# Nanobody edits against a Zavarzinia phage tail assembly protein

Target, the phage tail assembly protein from Zavarzinia: MEISFSEKPRFKAPVKVMRPNDSGGFTTEKFTAHFYVIDHEEQKALRDGAVDPDKEVLRAALCGWDGITEAETKQELGYTDARRDALLNVPYIAIGLAQAYFPSLSNGTTRRKN

Starting nanobody, numbered sequentially along its chain: QVQLVETGGGLVQAGGSLRLSCVASGGTSSIFDMGWFRQAPGKERDFVAGIDIGDGETYYQDSVKGRFTISRDNAKNTVYLQMNSLKPEDTAVYYCKASLFYVDRGIGVYDVWGRGTLVTVSS

Folding the sequences together gives this model.
């Protein structure tokens, strides 16, 4: 059965970014990511042949954010596909995005209690 | 701290070519965009060309399209500007810029600039 929609569902999730610091610990910051819900068949297609399958799914899913600013102007950093790809190339940001996206989908579809 | 060093400027006759290099050093893994700007005497600093580090997409000011090519060597954290068919109006100090993400008391972006390299195109 093929289900086709005119638009993908979206959700927002908090992202925790843990950057290693010079003191042997982490500097922890947060922002909100905007994601598309990517169904199982689309995830399978995105992962097929990919060098980094989780990254390819995140690349397709990430569609916006709140709480990332330009230092000089203090303005919110606008979304572009290029900026999305750049965020995903920073390892500790990419880890935060993965931890926000994948459990949120599982928790949203499988949890029945509370 | 990221530092940018430009090389390759000089004096060239109109119609000639130059290749500029910009080497990034320091914590370069969070650079997401690099590009070239130029400032002619008495003028504001103007965009010339840029390259997205993630997907390699290039973009150019209209006045340099077809004459200038920006490219990148990922292995050396180096961006090049090949300038062909140079005109006297290309005379300027050329600056390399990198845009980076930071995570410290918030998440954001900032720009780093090189010191510039002079290009003089004689008629």
């Amino acid at each position: 059965m093929e289900i086709s929609f005119s638009e993908k569902p979206r959700f927002k999730a908090p992202v925790k970014v843990m950057r290693p610091n010079d003191s042997g610990g982490f500097t922890t910051e947060k922002f909100t990511a905007h994601f598309y819900v990517i169904d199982h068949e689309e995830q399978k297609a995105l992962r097929d042949g990919a060098v980094d399958p989780d990254k390819e799914v995140l690349r397709a899913a990430l569609c916006g954010w709140d709480g990332i600013t330009e230092a000089e102007t203090k303005q919110e950093l606008g979304y572009t596909d290029a900026r999305r790809d750049a965020l995903l190339n920073v390892p500790y940001i990419a880890i935060g995005l993965a931890q926000a996206y994948f459990p949120s989908l599982s928790n949203g579809t499988t949890r029945r209690k509370n | 701290q990221v530092q940018l060093v430009e090389t390759g400027g000089g004096l060239v006759q109109a119609g000639g070519s130059l290749r500029l290099s910009c080497v990034a050093s320091g914590g370069t893994s969070s650079i997401f965009d690099m590009g070239w700007f130029r400032q002619a005497p008495g003028k504001e600093r103007d965009f010339v060309a840029g390259i997205d580090i993630g997907d390699g997409e290039t973009y150019y000011q209209d006045s340099v399209k077809g004459r200038f090519t920006i490219s990148r060597d990922n292995a050396k954290n180096t961006v090049y500007l090949q300038m062909n068919s140079l005109k006297p109006e290309d005379t300027a100090v050329y600056y390399c810029k990198a845009s980076l993400f930071y995570v410290d008391r918030g998440i954001g972006v900032y720009d780093v600039w090189g010191r510039g390299t002079l290009v003089t195109v004689s008629s």

All structures and outcomes below were predicted rather than measured, and real binding may differ.

## 1. D52E, D55Y, G108Y

Scoring D52E, D55Y and G108Y suggested better predicted binding than the starting design, the first reference. In CDR2, D55 had made no lasting contact, whereas Y55 lay against target R59 and D85; E52 gave up the contact D52 had with target A82. In CDR3, Y108 rested on target T69, which glycine had only grazed. The added tyrosine surface may have helped, though no edit was isolated. This mutant became the reference.

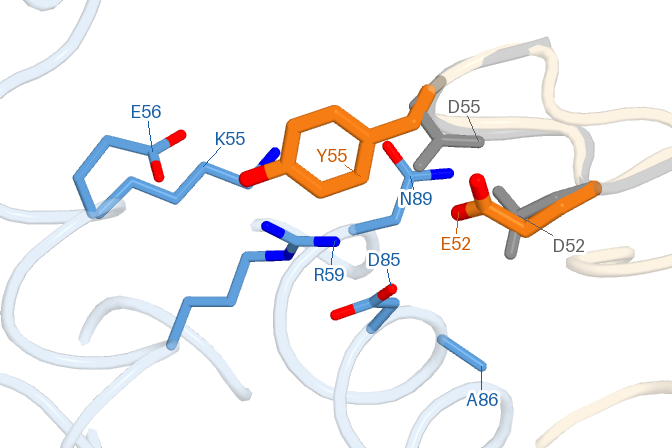
D55Y and D52E near target K55, E56, R59, D85, A86 and N89 (blue), with the old binder laid onto the new pose, old side chains gray and new ones orange. The close-ups each come from a single predicted structure, whose polar contacts are dashed; the text goes by what most predictions agree on, which may be fewer bonds.

## 2. Y55G, I107L, V109I

Y55G, I107L and V109I were predicted to make a far looser binder than the reference. The mutant could not be placed reliably on the target. Glycine removed the ring that had met target R59 and D85, while the other edits reshaped CDR3 residues hydrogen-bonded to the backbone of target T69. Any of these could have mattered, and none was kept.

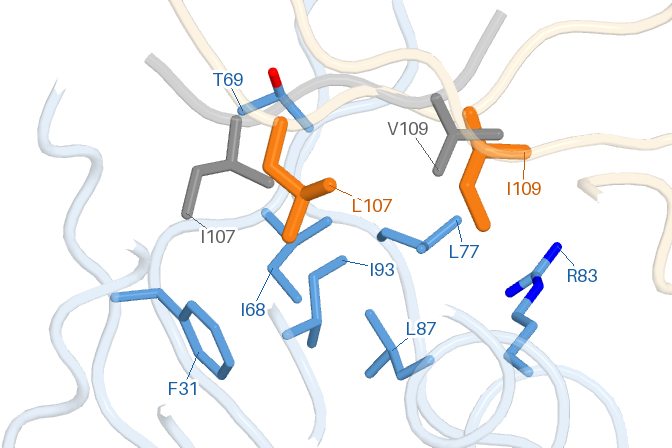
I107L and V109I with target F31, I68, T69, L77 and L87.

## 3. Y110L

The Y110L form was expected to grip the target about as tightly as the reference. In CDR3, tyrosine had leaned on target A71, which leucine only brushed, so that contact seemed to contribute little here. The reference kept Y110.

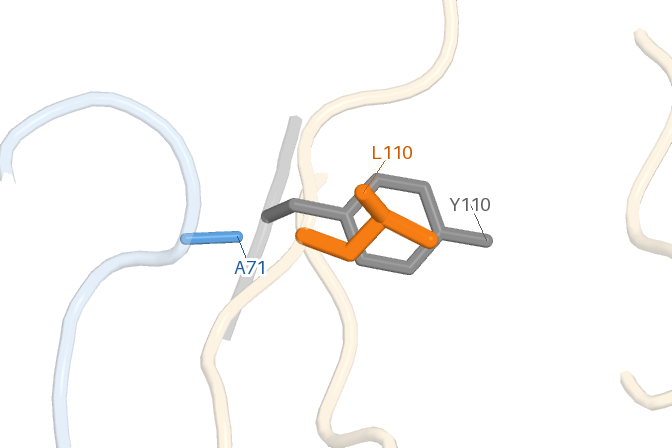
Y110L beside target A71.

## 4. D104K, I107A

D104K with I107A was flagged as leaving predicted affinity about unchanged. K104 removed a negative charge near target E29 but found no stable partner. A107 lost isoleucine's contacts with target V17, E29, F31 and I68 and its backbone bond to T69, touching target A71 instead. The binder shifted, moving its F32 onto target L77 and its Y55 onto target D81 and A82. Reduced repulsion and new contacts may have offset the losses. Neither edit was retained.

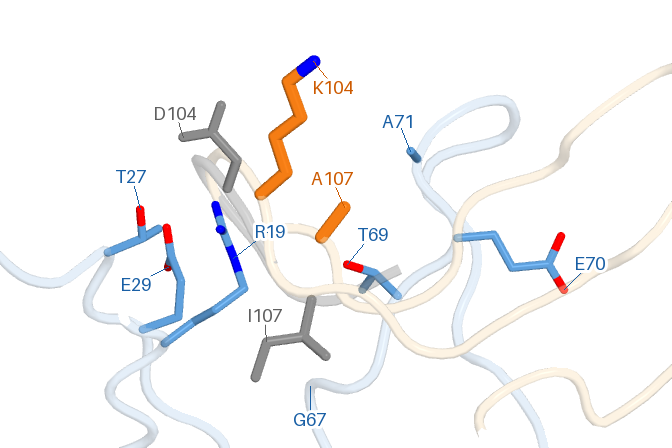
I107A and D104K with target R19, E29, T69 and A71.

## 5. I107N, Y108T

Scoring I107N with Y108T suggested much poorer predicted binding. No dependable complex emerged. I107 had sat among the nonpolar target residues V17, F31 and I68, where an amide would probably shed water without finding replacement hydrogen bonds. Y108T also removed the ring on target T69, so the cause was not isolated. The reference stood.

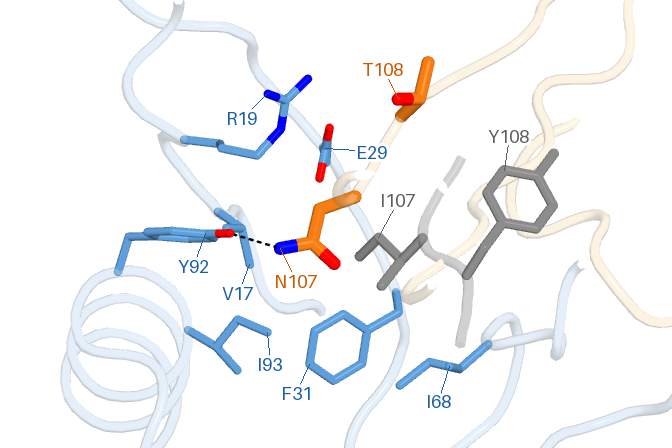
I107N and Y108T with target V17, E29, F31 and I68.

## 6. G54W, F101L

G54W and F101L likely made a tighter binder than the reference, according to the prediction. In CDR2, glycine had scarcely reached target N89, while tryptophan covered both N89 and target K55. In CDR3, L101 kept the contacts with target A86 and L87 but lost those with V90 and I93. Binder F32 gained target A82 and R83, and binder D33 gained A82, although binder V103 and I107 left target V17. A closer fit along the target helix may explain the net gain. Both edits entered the reference.

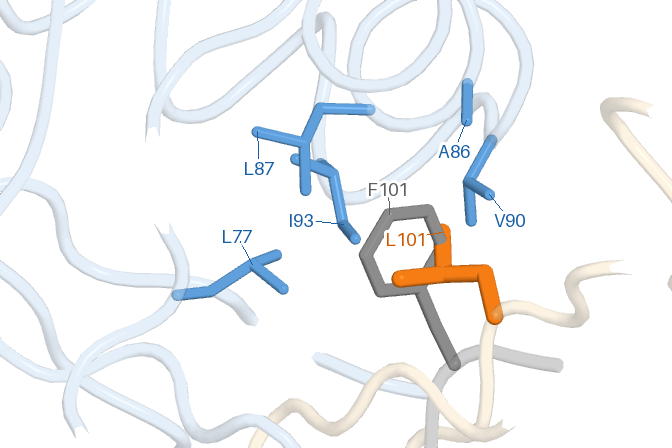
F101L with target L77, A86, L87, V90 and I93.

## 7. F32V, I107F

The form carrying F32V and I107F was predicted to hold the target far less tightly. Its placement was too uncertain to give contacts. Valine shortened the CDR1 side chain that had spanned target A82, R83 and A86, while phenylalanine added bulk beside target F31 and I68. Lost packing, crowding or both were plausible causes, and the edits were dropped.

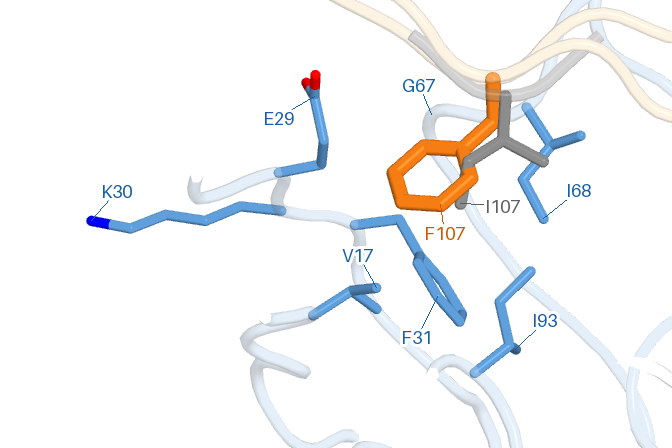
I107F with target V17, E29, F31, I68 and I93.

## 8. Y110L

Y110L, now on the reference containing W54 and L101, was flagged for a predicted affinity gain. In this background Y110 had only skimmed target A71, and leucine settled against it, the reverse of mutant 3. Binder Y108 moved from target T69 to A71, binder E57 no longer sat near the like charge of target D81, and binder V103 lost target E29. The value of this edit evidently depended on the rest of the binder. L110 was carried forward.

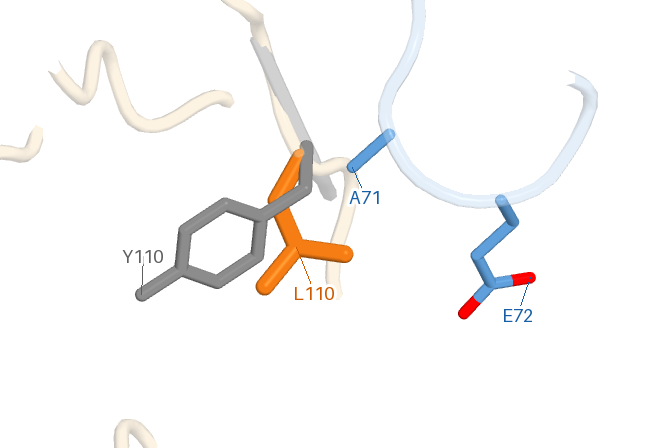
Y110L with target A71 and E72.

## 9. I107W

I107W was computed to make the binder much looser than the reference. No credible bound arrangement was found. Isoleucine had fitted against target F31 and I68 while its backbone paired with target T69, and the large indole probably could not be accommodated with that pairing intact. This mutant showed that a change at position 107 alone could undo the modelled interface. I107 stayed.

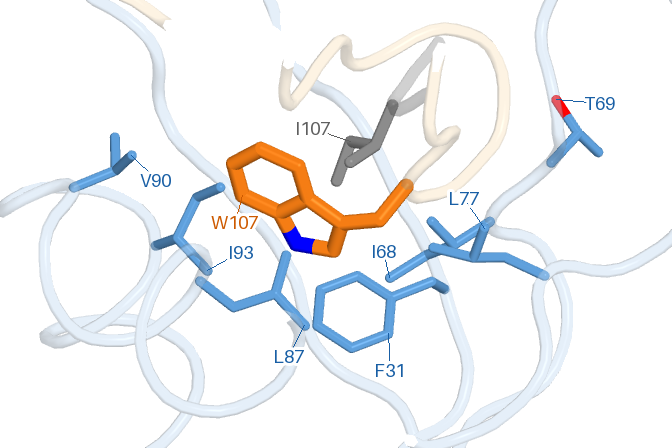
I107W laid onto the earlier design's pose, with target F31, I68, T69, L87 and I93.

## 10. E57R, G106A, I107F

Scoring E57R, G106A and I107F pointed to far poorer predicted binding. The resulting complex was unreliable. In CDR2, E57 had formed a salt bridge with target R59, which arginine would tend to repel, even if it suited nearby target D85. G106 had hydrogen-bonded through its backbone to target E29, and position 107 again received a ring. The effects could not be separated, and the reference was unchanged.

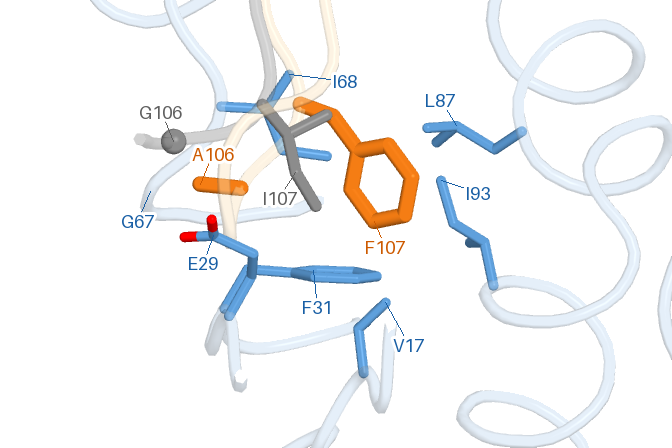
I107F and G106A laid onto the earlier design's pose, with target V17, E29, F31 and I68.

## 11. F32G, L101P, I107Y

The F32G, L101P and I107Y form was expected to grip much less tightly. It had no well-defined position on the target. The reference had used F32 and L101 to cover target A82, R83, A86 and L87. Glycine removed one side chain, proline would constrain the CDR3 backbone, and tyrosine may have crowded target F31 and I68. All were discarded.

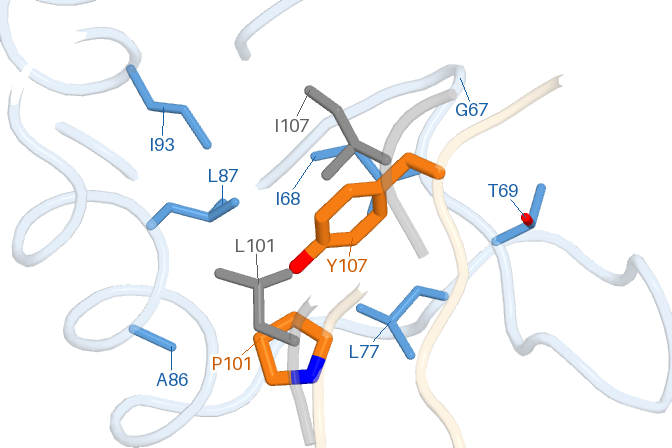
I107Y and L101P laid onto the earlier design's pose, with target I68, T69, A86 and L87.

## 12. W54D, Y55D, I107F

W54D, Y55D and I107F were flagged for a large predicted affinity loss. New contacts could not be read with confidence. W54 had rested on target K55 and N89, and binder Y55 on target R59 and D85, with a hydrogen bond to target E56. The aspartates removed those rings and added negative charge near acidic target residues, though I107F might have sufficed alone. The reference remained.

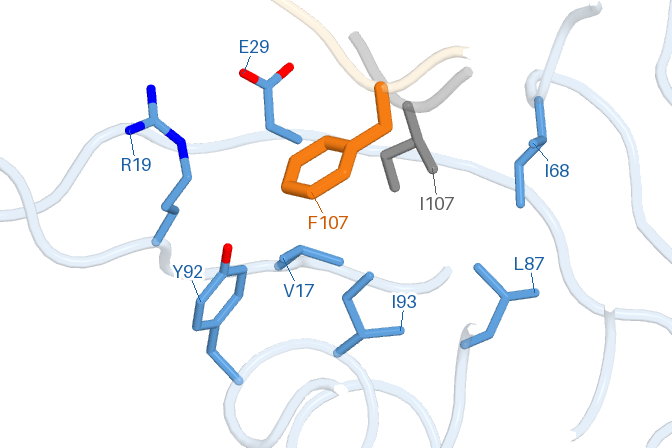
I107F laid onto the earlier design's pose, with target V17, R19, I68, Y92 and I93.

## 13. W54G, Y55D, L110Y

Scoring W54G, Y55D and L110Y, all returns to starting residues, suggested much weaker predicted binding. G54 lost the contacts with target K55 and N89, and binder D55 sat near the like charge of target D85. Y110 still met target A71, but binder D111 now lay near another acid, target E70. Lost packing and added repulsion probably combined. No reversion was kept.

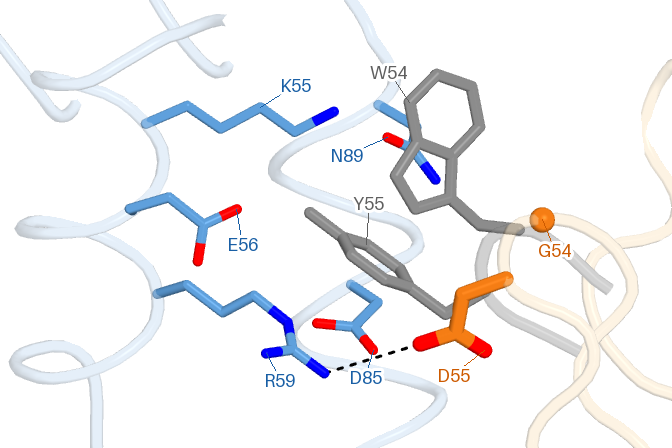
Y55D and W54G with target K55, E56, R59, D85 and N89.

## 14. Y55N, R105K

Y55N and R105K likely tightened modelled binding relative to the reference. N55 lost the hydrogen bond to target E56 and only grazed target R59 and D85, while K105 in CDR3 preserved the backbone bond to target E29. These contacts did not explain the gain. The smaller residue may have let its neighbours settle, since binder E52 gained target D85 and binder W54 gained target A86. This mutant became the reference.

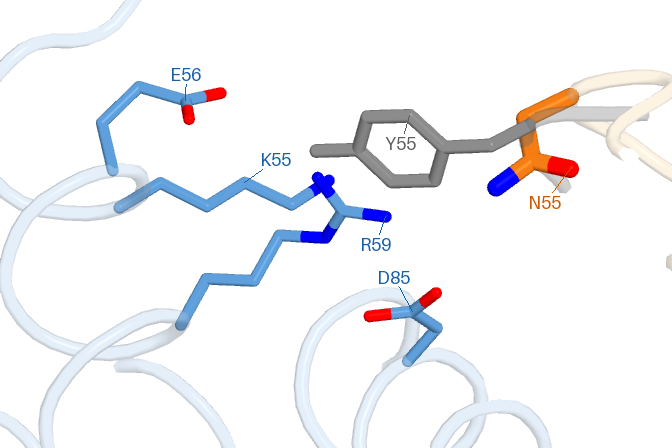
Y55N with target K55, E56, R59 and D85.

## 15. F32I, V103Y

The form with F32I and V103Y was predicted to grip far less tightly. I32 met target V90 in place of A82, R83 and A86. In CDR3, Y103 touched target R19 and E29 but lost valine's backbone bond to R19 and its contact with target Y92. The binder shifted, its D33 and E52 leaving target A82 and its W54 leaving A86. New contacts with target N89, P91 and I93 apparently did not compensate, and the reference stood.

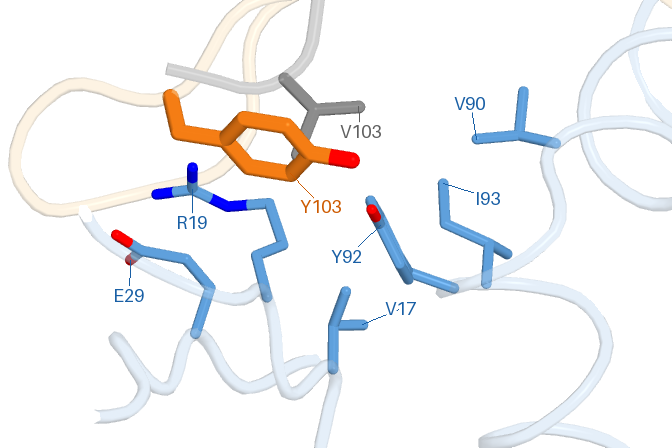
V103Y with target V17, R19, E29 and Y92.

## 16. F32I, G106A

F32I with G106A was flagged for a steep drop in predicted affinity. No trustworthy placement resulted. Branched isoleucine may have covered target A82, R83 and A86 less well than the flat ring, and alanine may have disfavored the backbone shape with which G106 bonded to target E29. Neither edit was tested alone, and neither was kept.

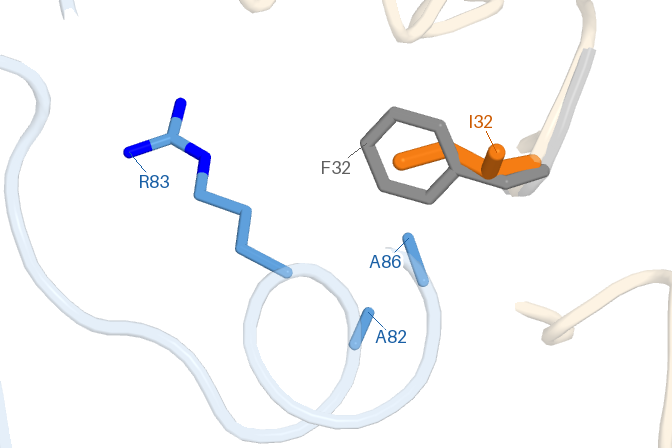
F32I laid onto the earlier design's pose, with target A82, R83 and A86.

## The resulting design

Mutant 14 was the best overall, with a confidently modelled interface and far better predicted binding than the start. It carried D52E, G54W, D55N, F101L, R105K, G108Y and Y110L.

Final sequence: QVQLVETGGGLVQAGGSLRLSCVASGGTSSIFDMGWFRQAPGKERDFVAGIEIWNGETYYQDSVKGRFTISRDNAKNTVYLQMNSLKPEDTAVYYCKASLLYVDKGIYVLDVWGRGTLVTVSS

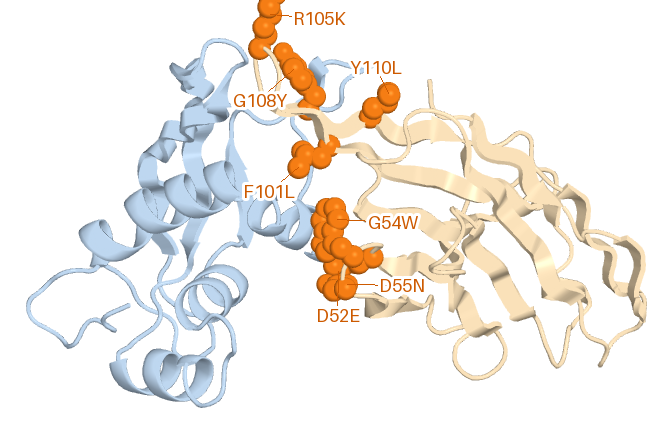
The whole final complex, with the target pale blue, the binder pale orange and side chains that differ from the start as orange spheres.

## What this target wants from a binder

The predictions favored a CDR3 anchored by backbone hydrogen bonds: binder V103 to target R19, binder K105 and G106 to target E29, and binder I107 and V109 to the target loop at T69 and A71. Compact nonpolar side chains accompanied these bonds, notably I107 against target F31 and I68. Alanine at 107 was tolerated alongside D104K, with a shifted pose. Leucine at 110 helped on target A71 once W54 and L101 were present.

Along the target helix from A82 to N89, the favored design placed aromatic F32 and W54 and aliphatic L101. Binder position 55 did not need a ring, since neutral asparagine served. Binder E57 and D104 formed salt bridges with target R59 and R19, respectively, though their worth was not isolated.

The predictions argued most directly against tryptophan at 107. On evidence from combined edits only, they also disfavored other rings, leucine or asparagine there, replacing F32 or G106, tyrosine at 103, and losing W54 while placing aspartate at 55 beside target D85.